# Side-chain swaps in a minibinder against a DUF4926 domain-containing protein

The site on this target, a DUF4926 domain-containing protein from a Saprospiraceae bacterium, posed a problem of mixed chemistry. A binder had to cover exposed nonpolar side chains while leaving neighbouring carboxylates and loop backbone either hydrated or paired with polar partners. The structures and binding outcomes described here were all predicted by computation, and none was measured.

Target sequence: MMGNSPFEKYLSYFPPMELPVTVQYDDLYRYNRENDAIPDGLMDVFLVPHLDFVPDEMTEFMPCFHFIGEGGMIHCVIWSGRLMRHSFYVMNYTSHGQFLSQAEIAGFYAVDKDVFQRMAHIGEEGEISIVETNLSTLESTISIDHTTKWQLHILPDGAIRKIPVEW

Starting sequence of the 74-residue binder: GLTFEEKVQELKDLIAQLNPKLQEFFSGYLQELQDFYNAYRKEYGDRNIDVLDRPVEVVFQHMKKRIKIQIARQ

Here is the predicted structure of the unmutated complex.
Amino acid sequence: MMGNSPFEKYLSYFPPMELPVTVQYDDLYRYNRENDAIPDGLMDVFLVPHLDFVPDEMTEFMPCFHFIGEGGMIHCVIWSGRLMRHSFYVMNYTSHGQFLSQAEIAGFYAVDKDVFQRMAHIGEEGEISIVETNLSTLESTISIDHTTKWQLHILPDGAIRKIPVEW
Amino acid sequence: GLTFEEKVQELKDLIAQLNPKLQEFFSGYLQELQDFYNAYRKEYGDRNIDVLDRPVEVVFQHMKKRIKIQIARQ
Repeated sequence: MMGNSPFEKYLSYFPPMELPVTVQYDDLYRYNRENDAIPDGLMDVFLVPHLDFVPDEMTEFMPCFHFIGEGGMIHCVIWSGRLMRHSFYVMNYTSHGQFLSQAEIAGFYAVDKDVFQRMAHIGEEGEISIVETNLSTLESTISIDHTTKWQLHILPDGAIRKIPVEW
Repeated sequence: GLTFEEKVQELKDLIAQLNPKLQEFFSGYLQELQDFYNAYRKEYGDRNIDVLDRPVEVVFQHMKKRIKIQIARQ
């Protein structure tokens, strides 16, 4: 019998994923086909209170996968769809389901008239490397300043540090 | 595939099947999509419009799905 606690039931919607893994927008169609939708009651407890926006009838959520980090920390990757912001979030919890932190790691979004695309690589040790490209300006210059890279470091207490990466 | 204008028209036709409150709600989002597309074309012209093909298709399918769910519920 699986999932006696509400958090264990919530986590069961996120299949375990072996690392390393790349997260990019094309993966959405696979998760949509393979994974079940999370009941609203579970999302209201474990997801919605921790978002940086208020869901409405346009908003969609789709569980992707989970992986386990140091100290048994649980990392749930979930996709959210809003009009011009389709985001993969990593949502970080203690092994007992207490929320610690969250960050957007992949997807696409618009700012004013520009469209950005973001891809994440989660390495074998759980390290997260992010590459973001301004798609709107990609063809307009010889310069390579259309792409930004950084790493996310998730500390033992769940705090997230963003570390710029030079090319 | 459909042009942007054809996608907008399809969404309008679906929105018209909703009750008045939901029509107003989704029409607001559709106007936001239209405003973004127009602003993009004004800034970057037609040469760069292909960059929007995938993002617009994804948004169109997403919005269509959300509207159809509401139609089914009423």

Each trial made one swap in the best design so far, initially the starting design, and was compared with it.

## Helix 3 and the target's acidic residues

Trial 1 changed R to L at position 66 in binder helix 3, where arginine hydrogen-bonded to the backbone of target E57 and T59 and lay against M58. Predicted binding was much weaker. Leucine still touched M58 but could not supply the hydrogen bonds, which probably helped secure this target loop.

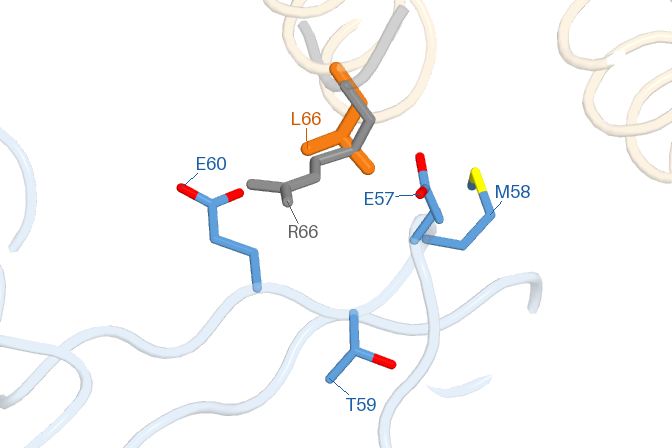
R to L at position 66, with the old side chain in gray, the new one in orange, and target E57, M58, T59 and E60 in blue. The close-ups each come from a single predicted structure, whose polar contacts are dashed; the text follows the consensus of the predictions, so the two can differ.

Trial 2 swapped R to H at position 54, where the helix 3 arginine formed a salt bridge with target D26. The predicted effect was strongly negative. Histidine found no stable partner, and the binder shifted on the target. Being shorter and mostly neutral, it may have failed to replace a charge pair that held this design in position.

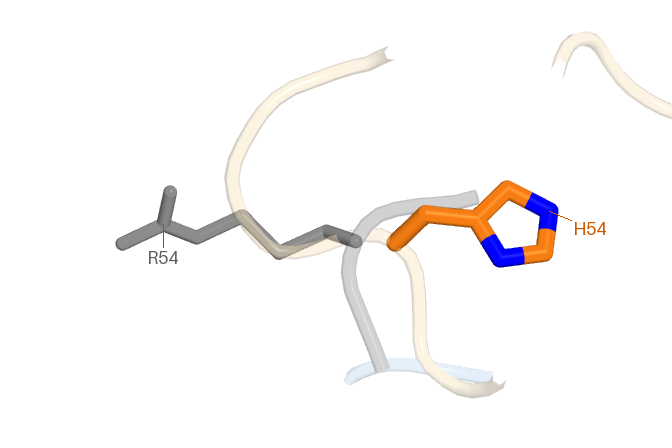
R to H at position 54, with the old binder superimposed on the new pose.

Farther along helix 3, R73 formed a salt bridge with target E57. Trial 3, R to F at position 73, left predicted binding about the same. Phenylalanine made no lasting contact, suggesting that this salt bridge contributed little. The starting design was retained.

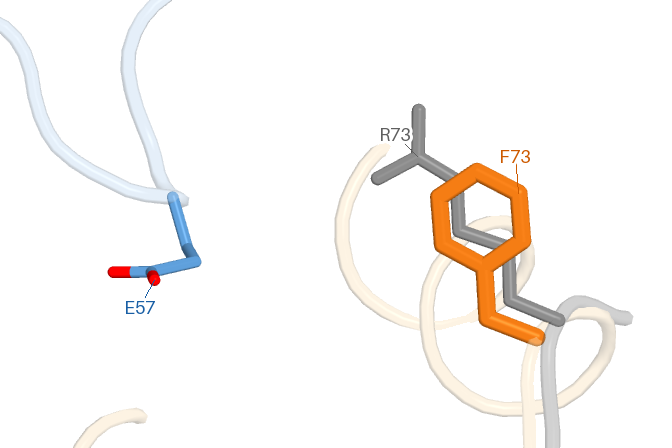
R to F at position 73, beside target E57.

## Both helices around target M58 and L83

Trial 4 changed Y to V at position 29 in binder helix 2. The tyrosine hydrogen-bonded to target D56 and rested against M58 and L83. The predicted effect was neutral, and the swap was not kept. Valine preserved the nonpolar contacts without the hydrogen bond, which therefore appeared dispensable.

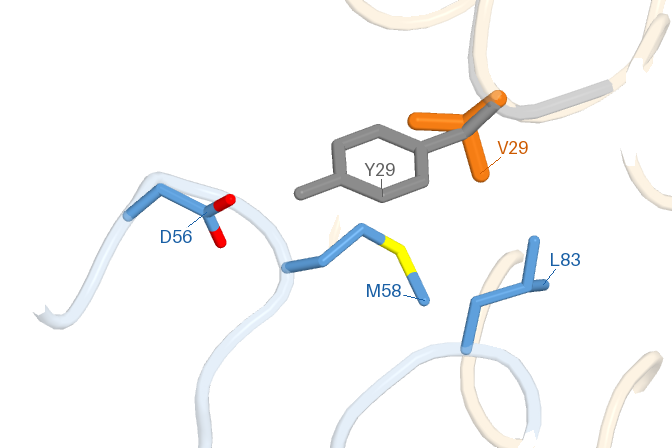
Y to V at position 29, with target D56, M58 and L83.

Trial 5 replaced the same tyrosine, Y to S at position 29. This swap was predicted to strengthen binding and gave the new best design so far. Serine touched only target L83. Elsewhere, binder L22, P55 and M63 gained contacts with target E57, V115 and L83, respectively, while binder V59 and H62 lost those with target F108 and R82. The helices may have settled differently, but the contacts did not clearly explain the gain.

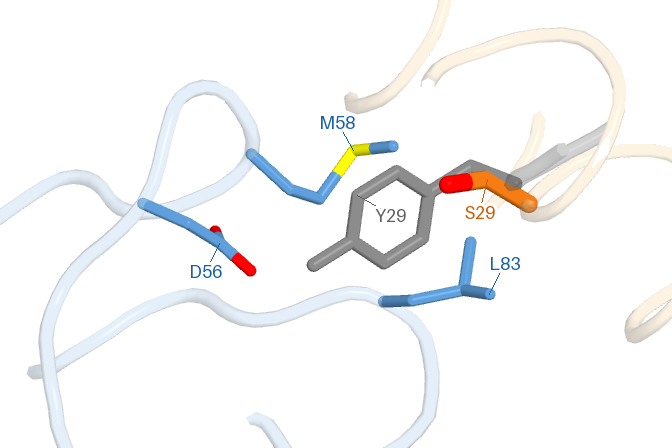
Y to S at position 29, with target D56, M58 and L83.

Trial 6 swapped R to N at position 66, where arginine still bonded to the backbone of target E57 and T59 and lay against M58 and E60. Predicted binding was weaker. Asparagine kept the packing and hydrogen-bonded to E60, but lost the backbone bonds. Together with the leucine result, this suggested that arginine's reach to the loop backbone mattered more than polarity alone.

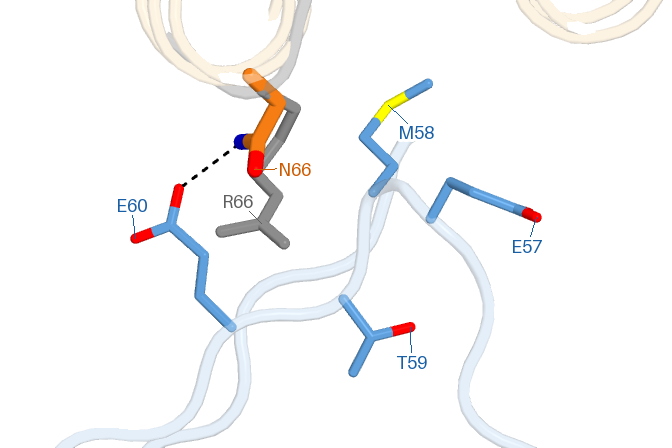
R to N at position 66, with target E57, M58, T59 and E60.

## The patch around target F108 and V115

Trial 7 changed P to F at position 55 in helix 3, where proline touched only target V115. By the model, the variant was more likely to bind, and it became the best design so far. The ring contacted target M84, F108, Y109, A110 and V115, so burial of this largely nonpolar patch probably explained the gain. Removing a proline may also have suited the helix.

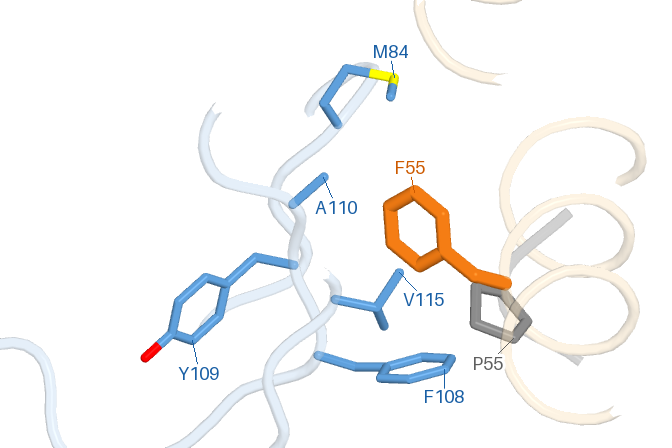
P to F at position 55, with target M84, F108, Y109, A110 and V115.

In the binder loop preceding helix 3, N48 hydrogen-bonded to the backbone of target L135 and S136 and touched E139. Trial 8, N to G at position 48, made little difference to predicted binding and was not carried forward. The glycine backbone bonded to E139, perhaps offsetting the lost side-chain bonds.

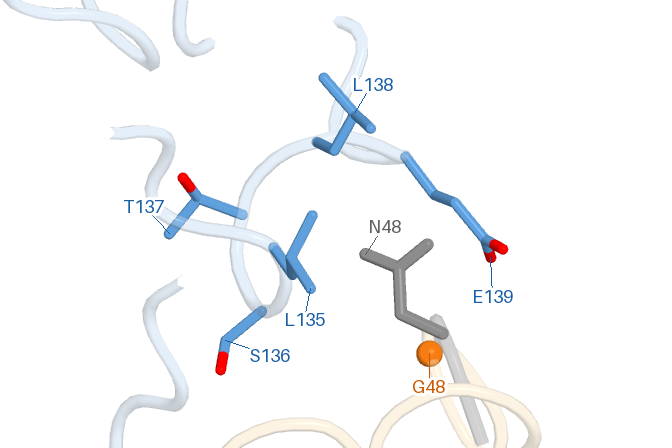
N to G at position 48, beside the target loop from L135 to E139.

Trial 9 repeated R to H at position 54, now in a binder carrying S29 and F55. Here arginine paired with target D26 and also touched F108. Predicted binding was essentially unchanged, and arginine stayed. Histidine kept the F108 contact without the salt bridge. The revised interface may have depended less on that charge pair, although neither earlier swap was isolated as the cause.

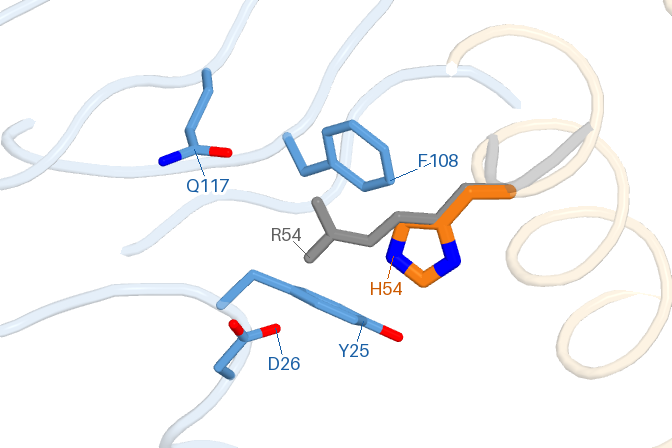
R to H at position 54, with target Y25, D26, F108 and Q117.

Trial 10 swapped Y to F at position 40 in helix 2, where the ring lay against target V115 and S136. The predicted effect was neutral, so tyrosine remained. Phenylalanine touched the same residues, implying that the hydroxyl added little.

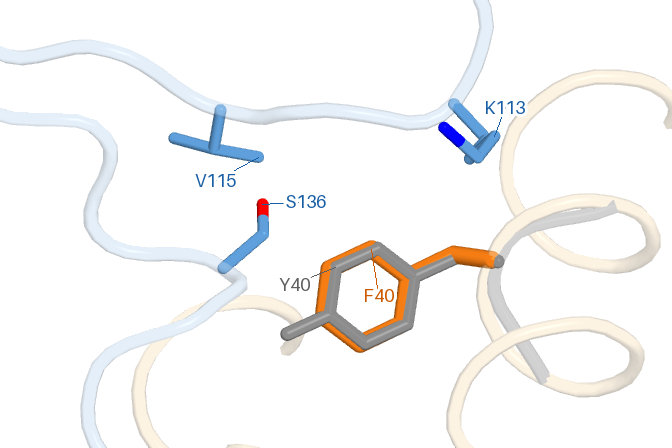
Y to F at position 40, with target K113, V115 and S136.

## Beside target L83 and E57

Trial 11 changed S to A at position 29, where serine contacted target L83. By the model, the variant was about as likely to bind, and serine was retained. Alanine also met L83, a contact that apparently needed no hydroxyl.

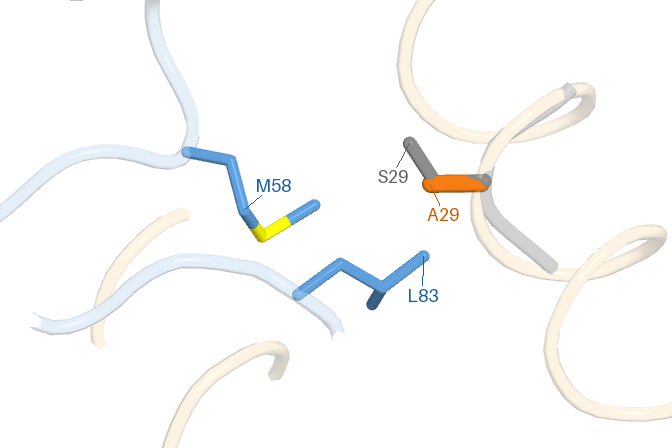
S to A at position 29, with target M58 and L83.

Trial 12 swapped Q to M at position 70 in helix 3, where glutamine only grazed target E57. Predicted binding stayed level, and the swap was set aside. Methionine rested against E57, but a nonpolar contact with a charged loop residue presumably offered little.

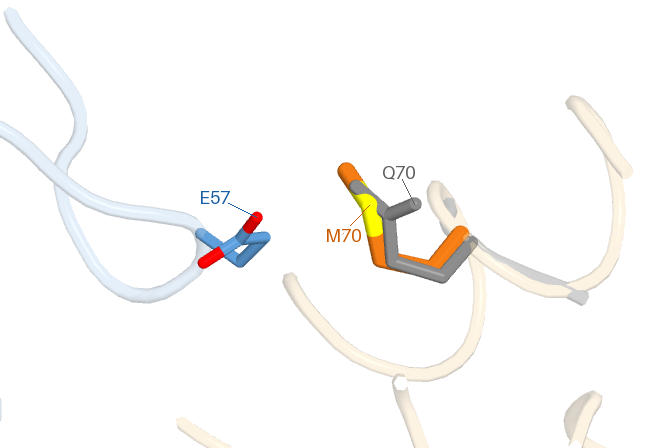
Q to M at position 70, beside target E57.

## The contact face of helix 2

Binder F36 lay against target M84, A110, K113 and V115. Trial 13, F to I at position 36, had no clear predicted effect, and phenylalanine stayed. Isoleucine reached only M84. New contacts may have compensated: binder L33 and Y44 packed against target M84 and D114, and binder R47 bonded to the backbone of target T137.

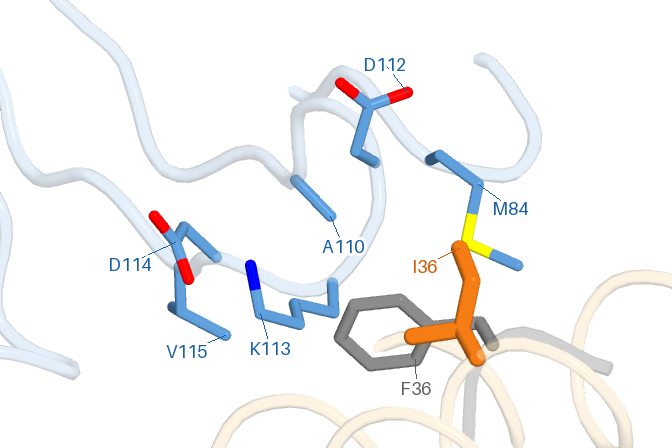
F to I at position 36, with target residues including M84, A110, K113 and V115.

Trial 14 changed E to R at position 43, where glutamate leaned against target K113. Predicted binding was similar, and the swap was not adopted. Arginine also touched K113, and tolerance of the reversed charge suggested that electrostatic attraction mattered little there.

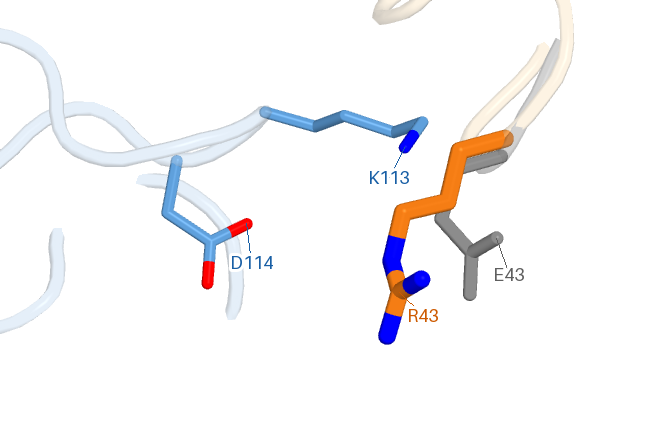
E to R at position 43, with target K113 and D114.

Trial 15 swapped S to F at position 29, replacing the serine that touched target L83. The predicted effect was neutral, and serine remained. Phenylalanine contacted both M58 and L83, while binder F25 lost its contact with M58. Because a large ring fared about as well as serine or alanine, small size alone could not explain serine's earlier advantage over tyrosine.

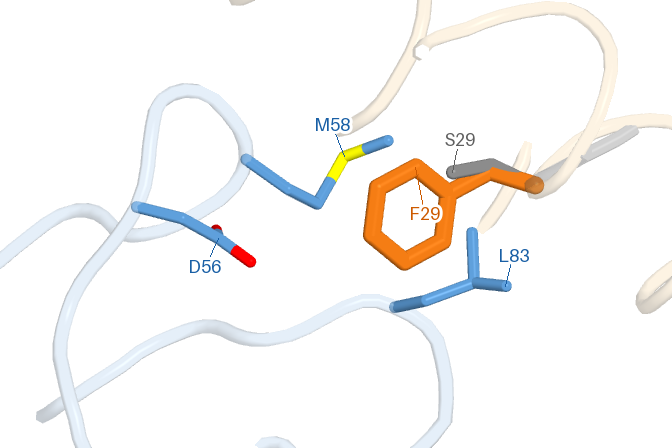
S to F at position 29, with target D56, M58 and L83.

## The whole interface

The best design overall combined Y to S at position 29 with P to F at position 55. Its predicted binding was much stronger than that of the starting design, and its interface was modelled with confidence.

Final sequence: GLTFEEKVQELKDLIAQLNPKLQEFFSGSLQELQDFYNAYRKEYGDRNIDVLDRFVEVVFQHMKKRIKIQIARQ

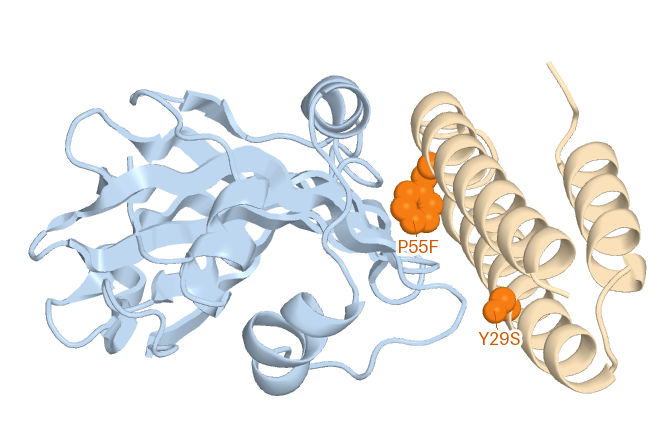
The final complex, with the target in pale blue, the binder in pale orange, and the changed side chains S29 and F55 as orange spheres.

The predictions favored a large nonpolar ring at binder position 55, covering the target patch around M84, F108 and V115, although only phenylalanine was tried. They also favored arginine at position 66, reaching the backbone of target E57 and T59. At position 29, serine was preferred to tyrosine, with alanine and phenylalanine comparable to serine. Binder F25, F26, H62 and M63 surrounded target M58, and binder Y44 hydrogen-bonded to target D114, but these positions went untested.

By the model, the swaps to avoid were leucine or asparagine at position 66. Arginine opposite target D26 was the safer choice at position 54, since histidine was tolerated only in the improved design. The swaps tried at binder positions 36, 40, 43, 48, 70 and 73 left predicted binding about the same, suggesting some freedom of choice there.